Interviewer: The binder covers a broad, largely hydrophobic sheet surface and its edge strands on a bacterial metallo-beta-lactamase domain-containing protein.

The target is: MHFRLLVAHEIDRPGLVLRNADVTVTAARVRHPPIEQAYAFRFDTADRSIVVSGDTTYSPELIELSRGADVLIHEILYEPGIDRLLARVPNAVTLRKHMMDSHTVPEDVGRVATAAGVKTLVLSRFVPGDDDSITDAMWTDGVRRHYGGPVVVGRDLMEI

The starting minibinder, 64 residues long, is: DDIILHRDDDGKSIITLRFSDRGHGSHLRIVLIIDDDDHDIFLYLYRDDDEEFSFIYLHPDLER

Predicted structure:
Amino acid sequence: MHFRLLVAHEIDRPGLVLRNADVTVTAARVRHPPIEQAYAFRFDTADRSIVVSGDTTYSPELIELSRGADVLIHEILYEPGIDRLLARVPNAVTLRKHMMDSHTVPEDVGRVATAAGVKTLVLSRFVPGDDDSITDAMWTDGVRRHYGGPVVVGRDLMEI
Amino acid sequence: DDIILHRDDDGKSIITLRFSDRGHGSHLRIVLIIDDDDHDIFLYLYRDDDEEFSFIYLHPDLER
Repeated sequence: MHFRLLVAHEIDRPGLVLRNADVTVTAARVRHPPIEQAYAFRFDTADRSIVVSGDTTYSPELIELSRGADVLIHEILYEPGIDRLLARVPNAVTLRKHMMDSHTVPEDVGRVATAAGVKTLVLSRFVPGDDDSITDAMWTDGVRRHYGGPVVVGRDLMEI
Repeated sequence: DDIILHRDDDGKSIITLRFSDRGHGSHLRIVLIIDDDDHDIFLYLYRDDDEEFSFIYLHPDLER
């Protein structure tokens, strides 16, 4: 049984979002053109630090936000899956460029995780989504070229 | 279990973070929702034993 009071905050800039006795929430502006208000979030508690990338292409800002974090939860784009997805659309060249400009390929996810020195990498928000032909190895092979720490390939309703 | 990943039928990604309270029985929960269609972000922060939560949001198609 719960009574709830709503307290609302709108994000309009990078930096400190919220600090209370339990958590500090910090935002960094990431790179998802043409959207300018794209953010990653860092959550610091006495227990753990967790970063969520949001949707972004390779982002030096995310590397800085993620420095030393216990967990980085990062989106990931698999190019061959995109090429299959786009094989049947009329504006494929333009759409492909947009997707590549706004998402991160596996090698770059690995570069981010390594440069930030994160302790565990979690892959979530897959592009393309819902493509059962893309195996865990296909998501992780490029990541592994640059990152040697633990990698979890996120699944629906997975607890980590 | 500290992190729960979920993708709902509408294409929203829901990430639930649970942080243990050292020496207490309550947990801090953070629910982050990322909408695939309009790239909206919603963030709910609350404790299990509290009647209040914080709501943080972003509509990225609006300049701020």

How do they meet?

Designer: Binder strands 1 and 5 pair with the target's edge strands, and the strands between them cover its hydrophobic side chains. All structures and binding effects here are computed, with nothing measured. Each candidate adds substitutions to the parent, the best binder so far.

Interviewer: Binder L5 touches target S124, G154 and I160, D36 forms a salt bridge with target R125, and L62 has no steady partner. Any binding penalty from L5A/D36A/L62I?

Designer: Yes, a large predicted penalty, with no reliable pose. Losing both hydrophobic bulk and a charge pair may explain it.

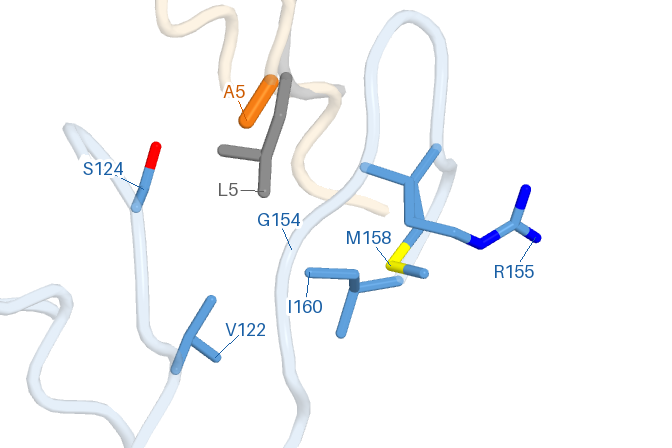
L5A on the parent's pose near target S124, G154 and I160, with the old side chain gray, the new orange and the target blue. Only one of the repeated predictions is pictured each time, with dashes for its possible hydrogen bonds; the text counts only contacts that most of the models share.

Interviewer: Binder D2 pairs with target R48, R7 hydrogen-bonds to target D156 through the backbone, and R64 is free. Is D2T/R7P/R64K deleterious?

Designer: Yes, deleterious in the prediction, and the docking is uncertain. Proline lacks an amide hydrogen and could disrupt strand 1, though the lost salt bridge may also matter.

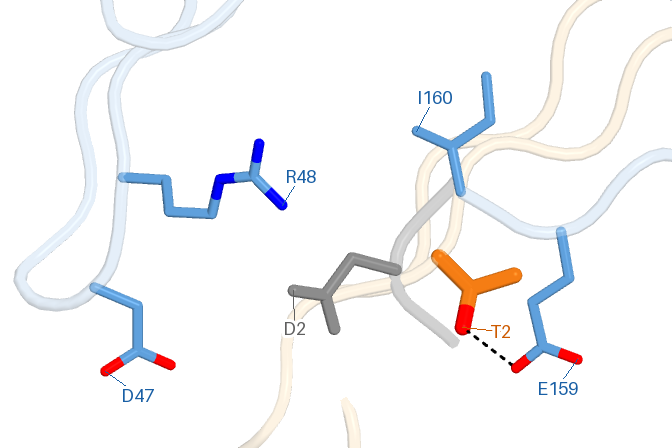
D2T beside target D47, R48 and I160.

Interviewer: Binder I15 touches target I73, Y57 lies along target H9 and E10, and L58 meets target Q37 and Y39. Would I15N/Y57A/L58S outcompete the parent?

Designer: No, it is predicted to lose badly, without a settled position. All three remove hydrophobic surface, probably weakening the fit.

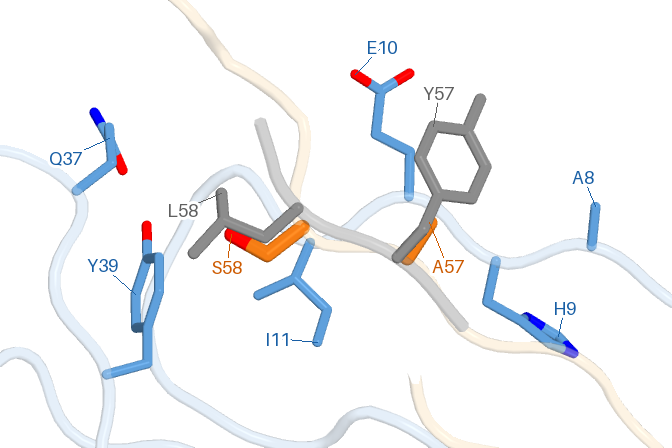
Y57A/L58S with target H9, E10, Q37 and Y39.

Interviewer: Binder L17 contacts target F43 and I50, R22 bonds to target A46's backbone, and F55 touches target L6 and A8. What's the verdict on L17A/R22Y/F55Y?

Designer: Unfavorable: much weaker predicted binding and no dependable pose. Alanine could leave a cavity, but the three effects are inseparable.

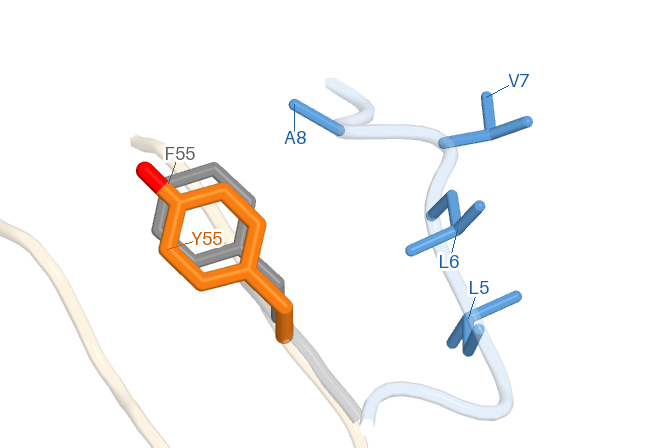
F55Y near target L6, V7 and A8.

Interviewer: Binder L32 touches target V52, I56 sits among target H9, I11, V17 and L18, and D48 has no partner. Could L32Q/D48P/I56V boost affinity?

Designer: No, it likely reduces it, and the model cannot place the binder confidently. A polar glutamine and a smaller valine may both suit these greasy patches poorly.

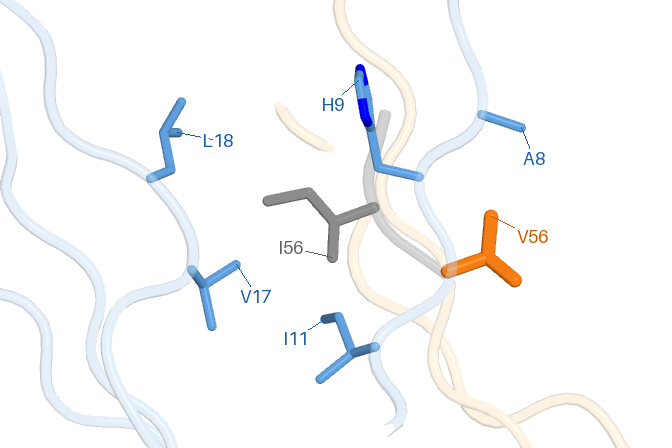
I56V among target H9, I11, V17 and L18.

Interviewer: Besides its side-chain contacts, binder F55 pairs backbones with target V7 and H9, while E63 is free. Better or worse after F55Q/E63K?

Designer: Worse, the model says. Q55 keeps only the V7 bond and K63 finds no partner, suggesting that the ring helps seat strand 5.

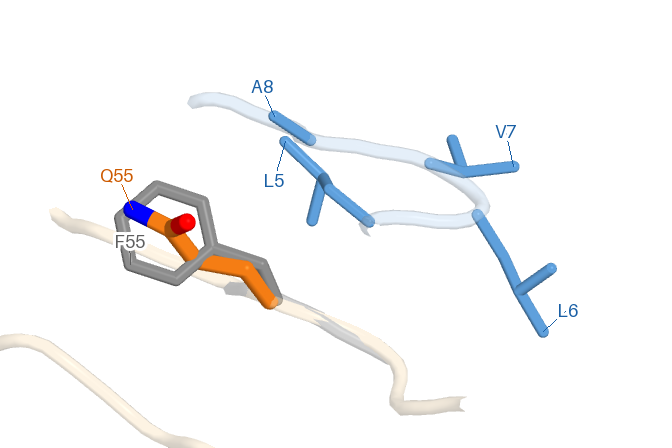
F55Q beside target L6, V7 and A8.

Interviewer: Binder I15 contacts target I73, L28 touches target D22 and V23, and R64 is unengaged. Any penalty from I15F/L28F/R64Q?

Designer: Yes, a predicted penalty, with the placement left in doubt. The rings may be too bulky between the sheets.

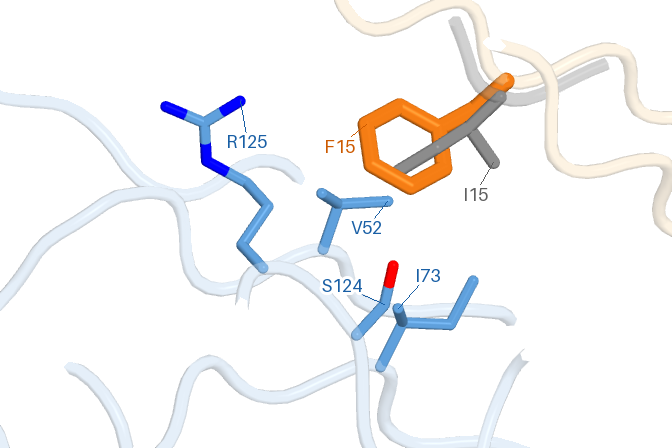
I15F near target V52, I73 and R125.

Interviewer: Binder D61, in the tail, has no steady target contact. Is D61L deleterious?

Designer: No, it is predicted to be advantageous and becomes the parent. L61 reaches target I35, a hydrophobic neighbor that plausibly suits leucine better than aspartate.

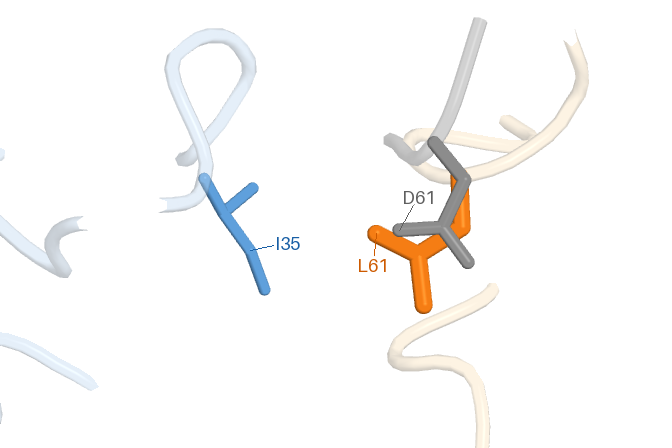
D61L beside target I35.

Interviewer: Binder I56 now touches target I11, V17 and L18, and L58 touches target I11, Q37 and Y39. Would I56F/L58V outcompete the parent?

Designer: Yes, plausibly it would, so both carry forward. F56 adds target H9 and V58 keeps leucine's partners. The ring may fill the hollow better while valine favors a strand, though neither is tested alone.

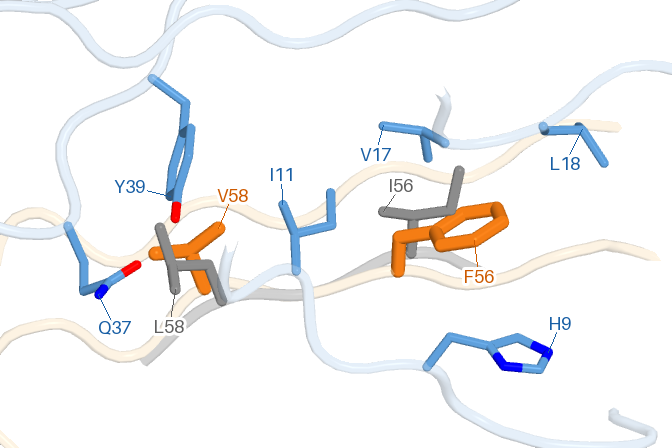
I56F/L58V with target H9, I11, V17, L18, Q37 and Y39.

Interviewer: Binder R22 currently has no steady partner, and F55 touches target L5 and A8. What's the verdict on R22P/F55H?

Designer: Indifferent: no real predicted change, so the parent stays. H55 loses target L5 but retains A8 and the backbone bond to H9, perhaps because it is still a flat ring.

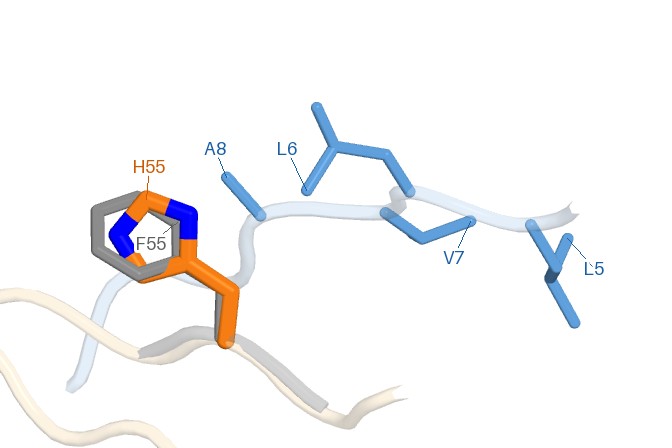
F55H near target L5 and A8.

Interviewer: Binder D1 touches target E159, and Y57 lies against target A8, H9 and E10. Could D1M/Y57H boost affinity?

Designer: No, it likely lowers it. M1 reaches target R48 and I50, but H57 keeps only its backbone bonds, and binder R64 loses its salt bridge to target E10. I suspect the missing tyrosine surface.

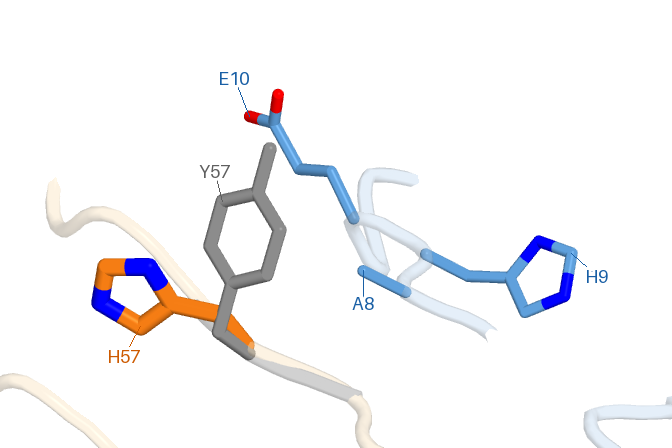
Y57H beside target A8, H9 and E10.

Interviewer: Binder R47 forms a salt bridge with target D22. Better or worse after R47K?

Designer: Neither, predicted binding is similar, and arginine stays. Lysine keeps the bridge, so either positive side chain seems adequate.

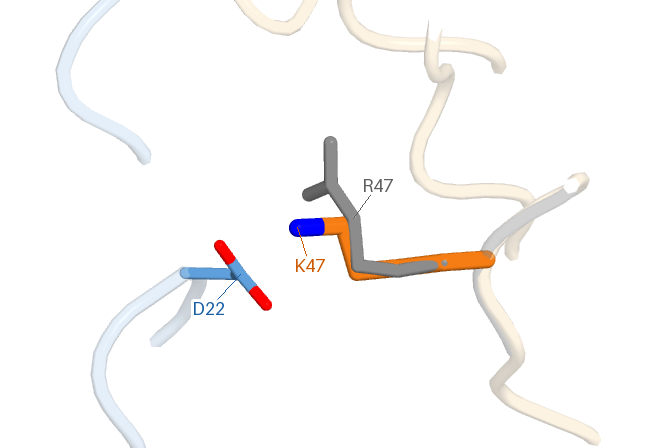
R47K facing target D22.

Interviewer: Binder D1 touches target E159, L28 meets target D22 and V23, and D36 pairs with target R125. Any penalty from D1M/L28I/D36E?

Designer: None, it's a predicted bonus and the new parent. M1 rests against target T45, R48 and I50, with a backbone hydrogen bond to R48. I28 keeps only D22, while the longer E36 both bridges to R125 and lies against it. Added contact at either site may help, but the credit is shared.

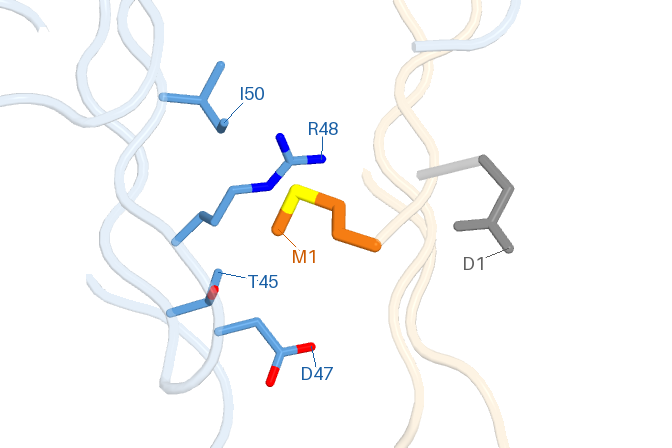
D1M near target T45, R48 and I50, with the old binder laid onto the new pose.

Interviewer: Binder R7 now bridges to target D130, and L32 touches target F41, F43 and V52. Is R7E/L32M deleterious?

Designer: Yes, it is predicted to be. M32 keeps those partners, but E7 loses D130, and binder E36 loses target R125. Placing an acid near an aspartate is the likelier cause.

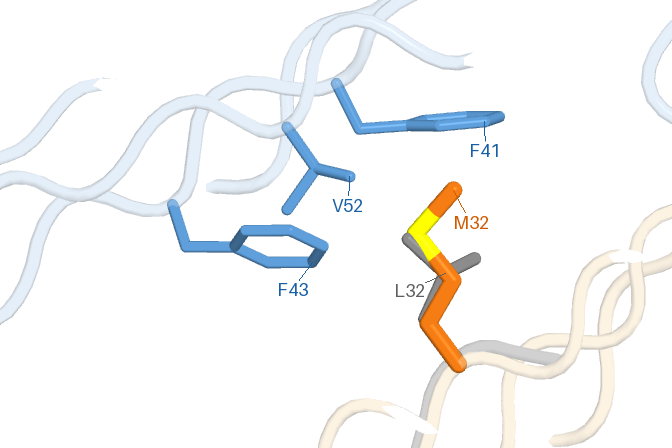
L32M against target F41, F43 and V52.

Interviewer: Binder F55 touches target A8 and pairs with target V7 and H9, while L62 is free. Would F55H/L62Y outcompete the parent?

Designer: No, plausibly it would lose. Y62 gains target P34 and I35, but H55 drops the V7 bond and binder M1 loosens. Histidine was tolerated in another combination, so the blame is unclear.

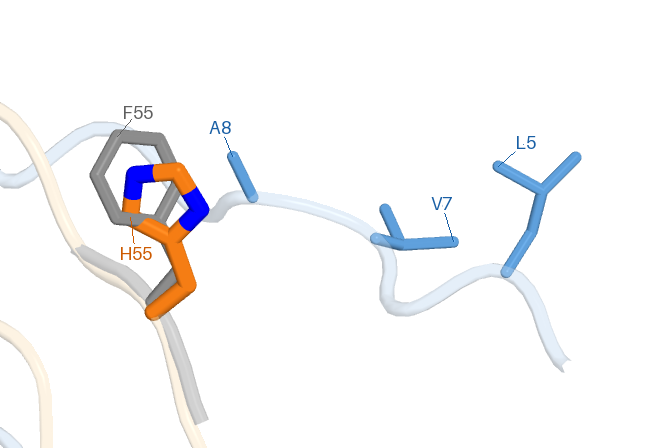
F55H near target V7 and A8.

Interviewer: Binder R7 pairs with target D130, L17 covers target F43 and I50, and F55 bonds to the target's edge strand. What's the verdict on R7Y/L17H/F55P?

Designer: Unfavorable: far weaker computed binding, with no trustworthy pose. Together they probably cost a salt bridge, hydrophobic contact and strand pairing.

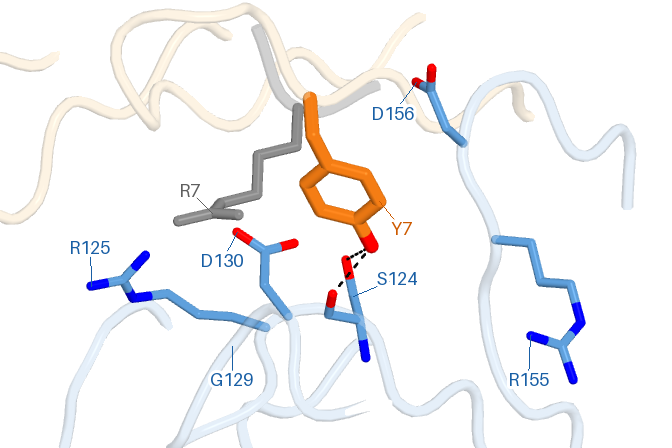
R7Y near target R125, D130 and D156.

Interviewer: Binder L5 touches target I160 and pairs with target L157 and M158, while H59 and L62 lack steady partners. Could L5F/H59R/L62Y boost affinity?

Designer: No, it likely reduces it. F5 adds target I73, V122, S124 and M158, R59 grazes target E10 and Q37, and Y62 meets target P34 and I35. Binder M1 loses its hydrogen bond, so the additions may come with a poorer fit elsewhere.

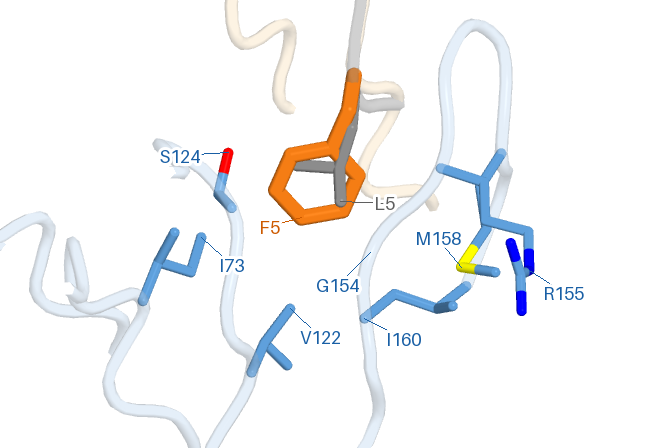
L5F among target I73, V122, S124, M158 and I160.

Interviewer: With binder L5 against target I160, is binding better or worse after L5F alone?

Designer: Worse, by prediction. The ring again reaches target I73, V122 and S124, but binder M1 loses target T45 and its bond to R48, and binder I30 loses target V23. The extra bulk may displace neighboring contacts.

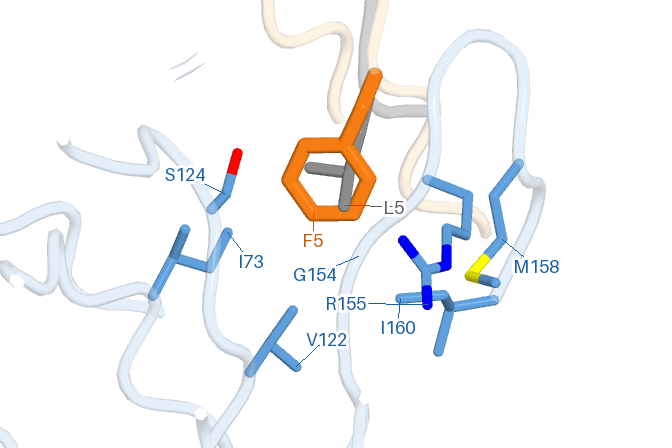
L5F alone among target I73, V122, S124 and I160.

Interviewer: Which design comes out best?

Designer: The one carrying D1M/L28I/D36E/I56F/L58V/D61L, predicted to bind far better than the start, with a confidently modelled interface.

Its sequence is: MDIILHRDDDGKSIITLRFSDRGHGSHIRIVLIIDEDDHDIFLYLYRDDDEEFSFFYVHPLLER

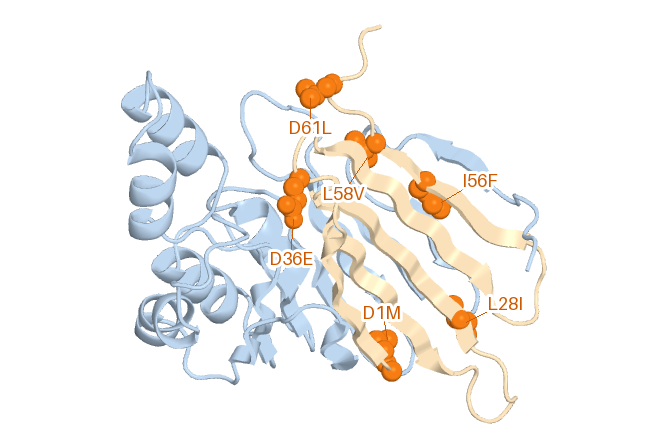
The final complex, with the target pale blue, the binder pale orange and the substituted side chains as orange spheres.

Interviewer: What does this target want from a binder?

Designer: The predictions favor backbone pairing at both edges: binder positions 3 and 5 with target L157, M158 and I160, and positions 55 and 57 with target V7, H9 and I11. Between them, they favor medium aliphatic side chains at binder 5, 15, 17 and 32, over the surface formed by target F41, F43, I50, V52 and I160. Rings suit binder 55 to 57, alongside valine at 58, with leucine at 61 and possibly methionine at 1 extending the hydrophobic contact.

Around the rim, they favor positive charges at binder 7 and 47, facing target D130 and D22, and an acid at 36, facing target R125. They disfavor phenylalanine at 5, even though it touches more of the target. On the less certain evidence of combined substitutions, avoid prolines in the pairing strands, small or polar residues in the hydrophobic center, and an acid at 7.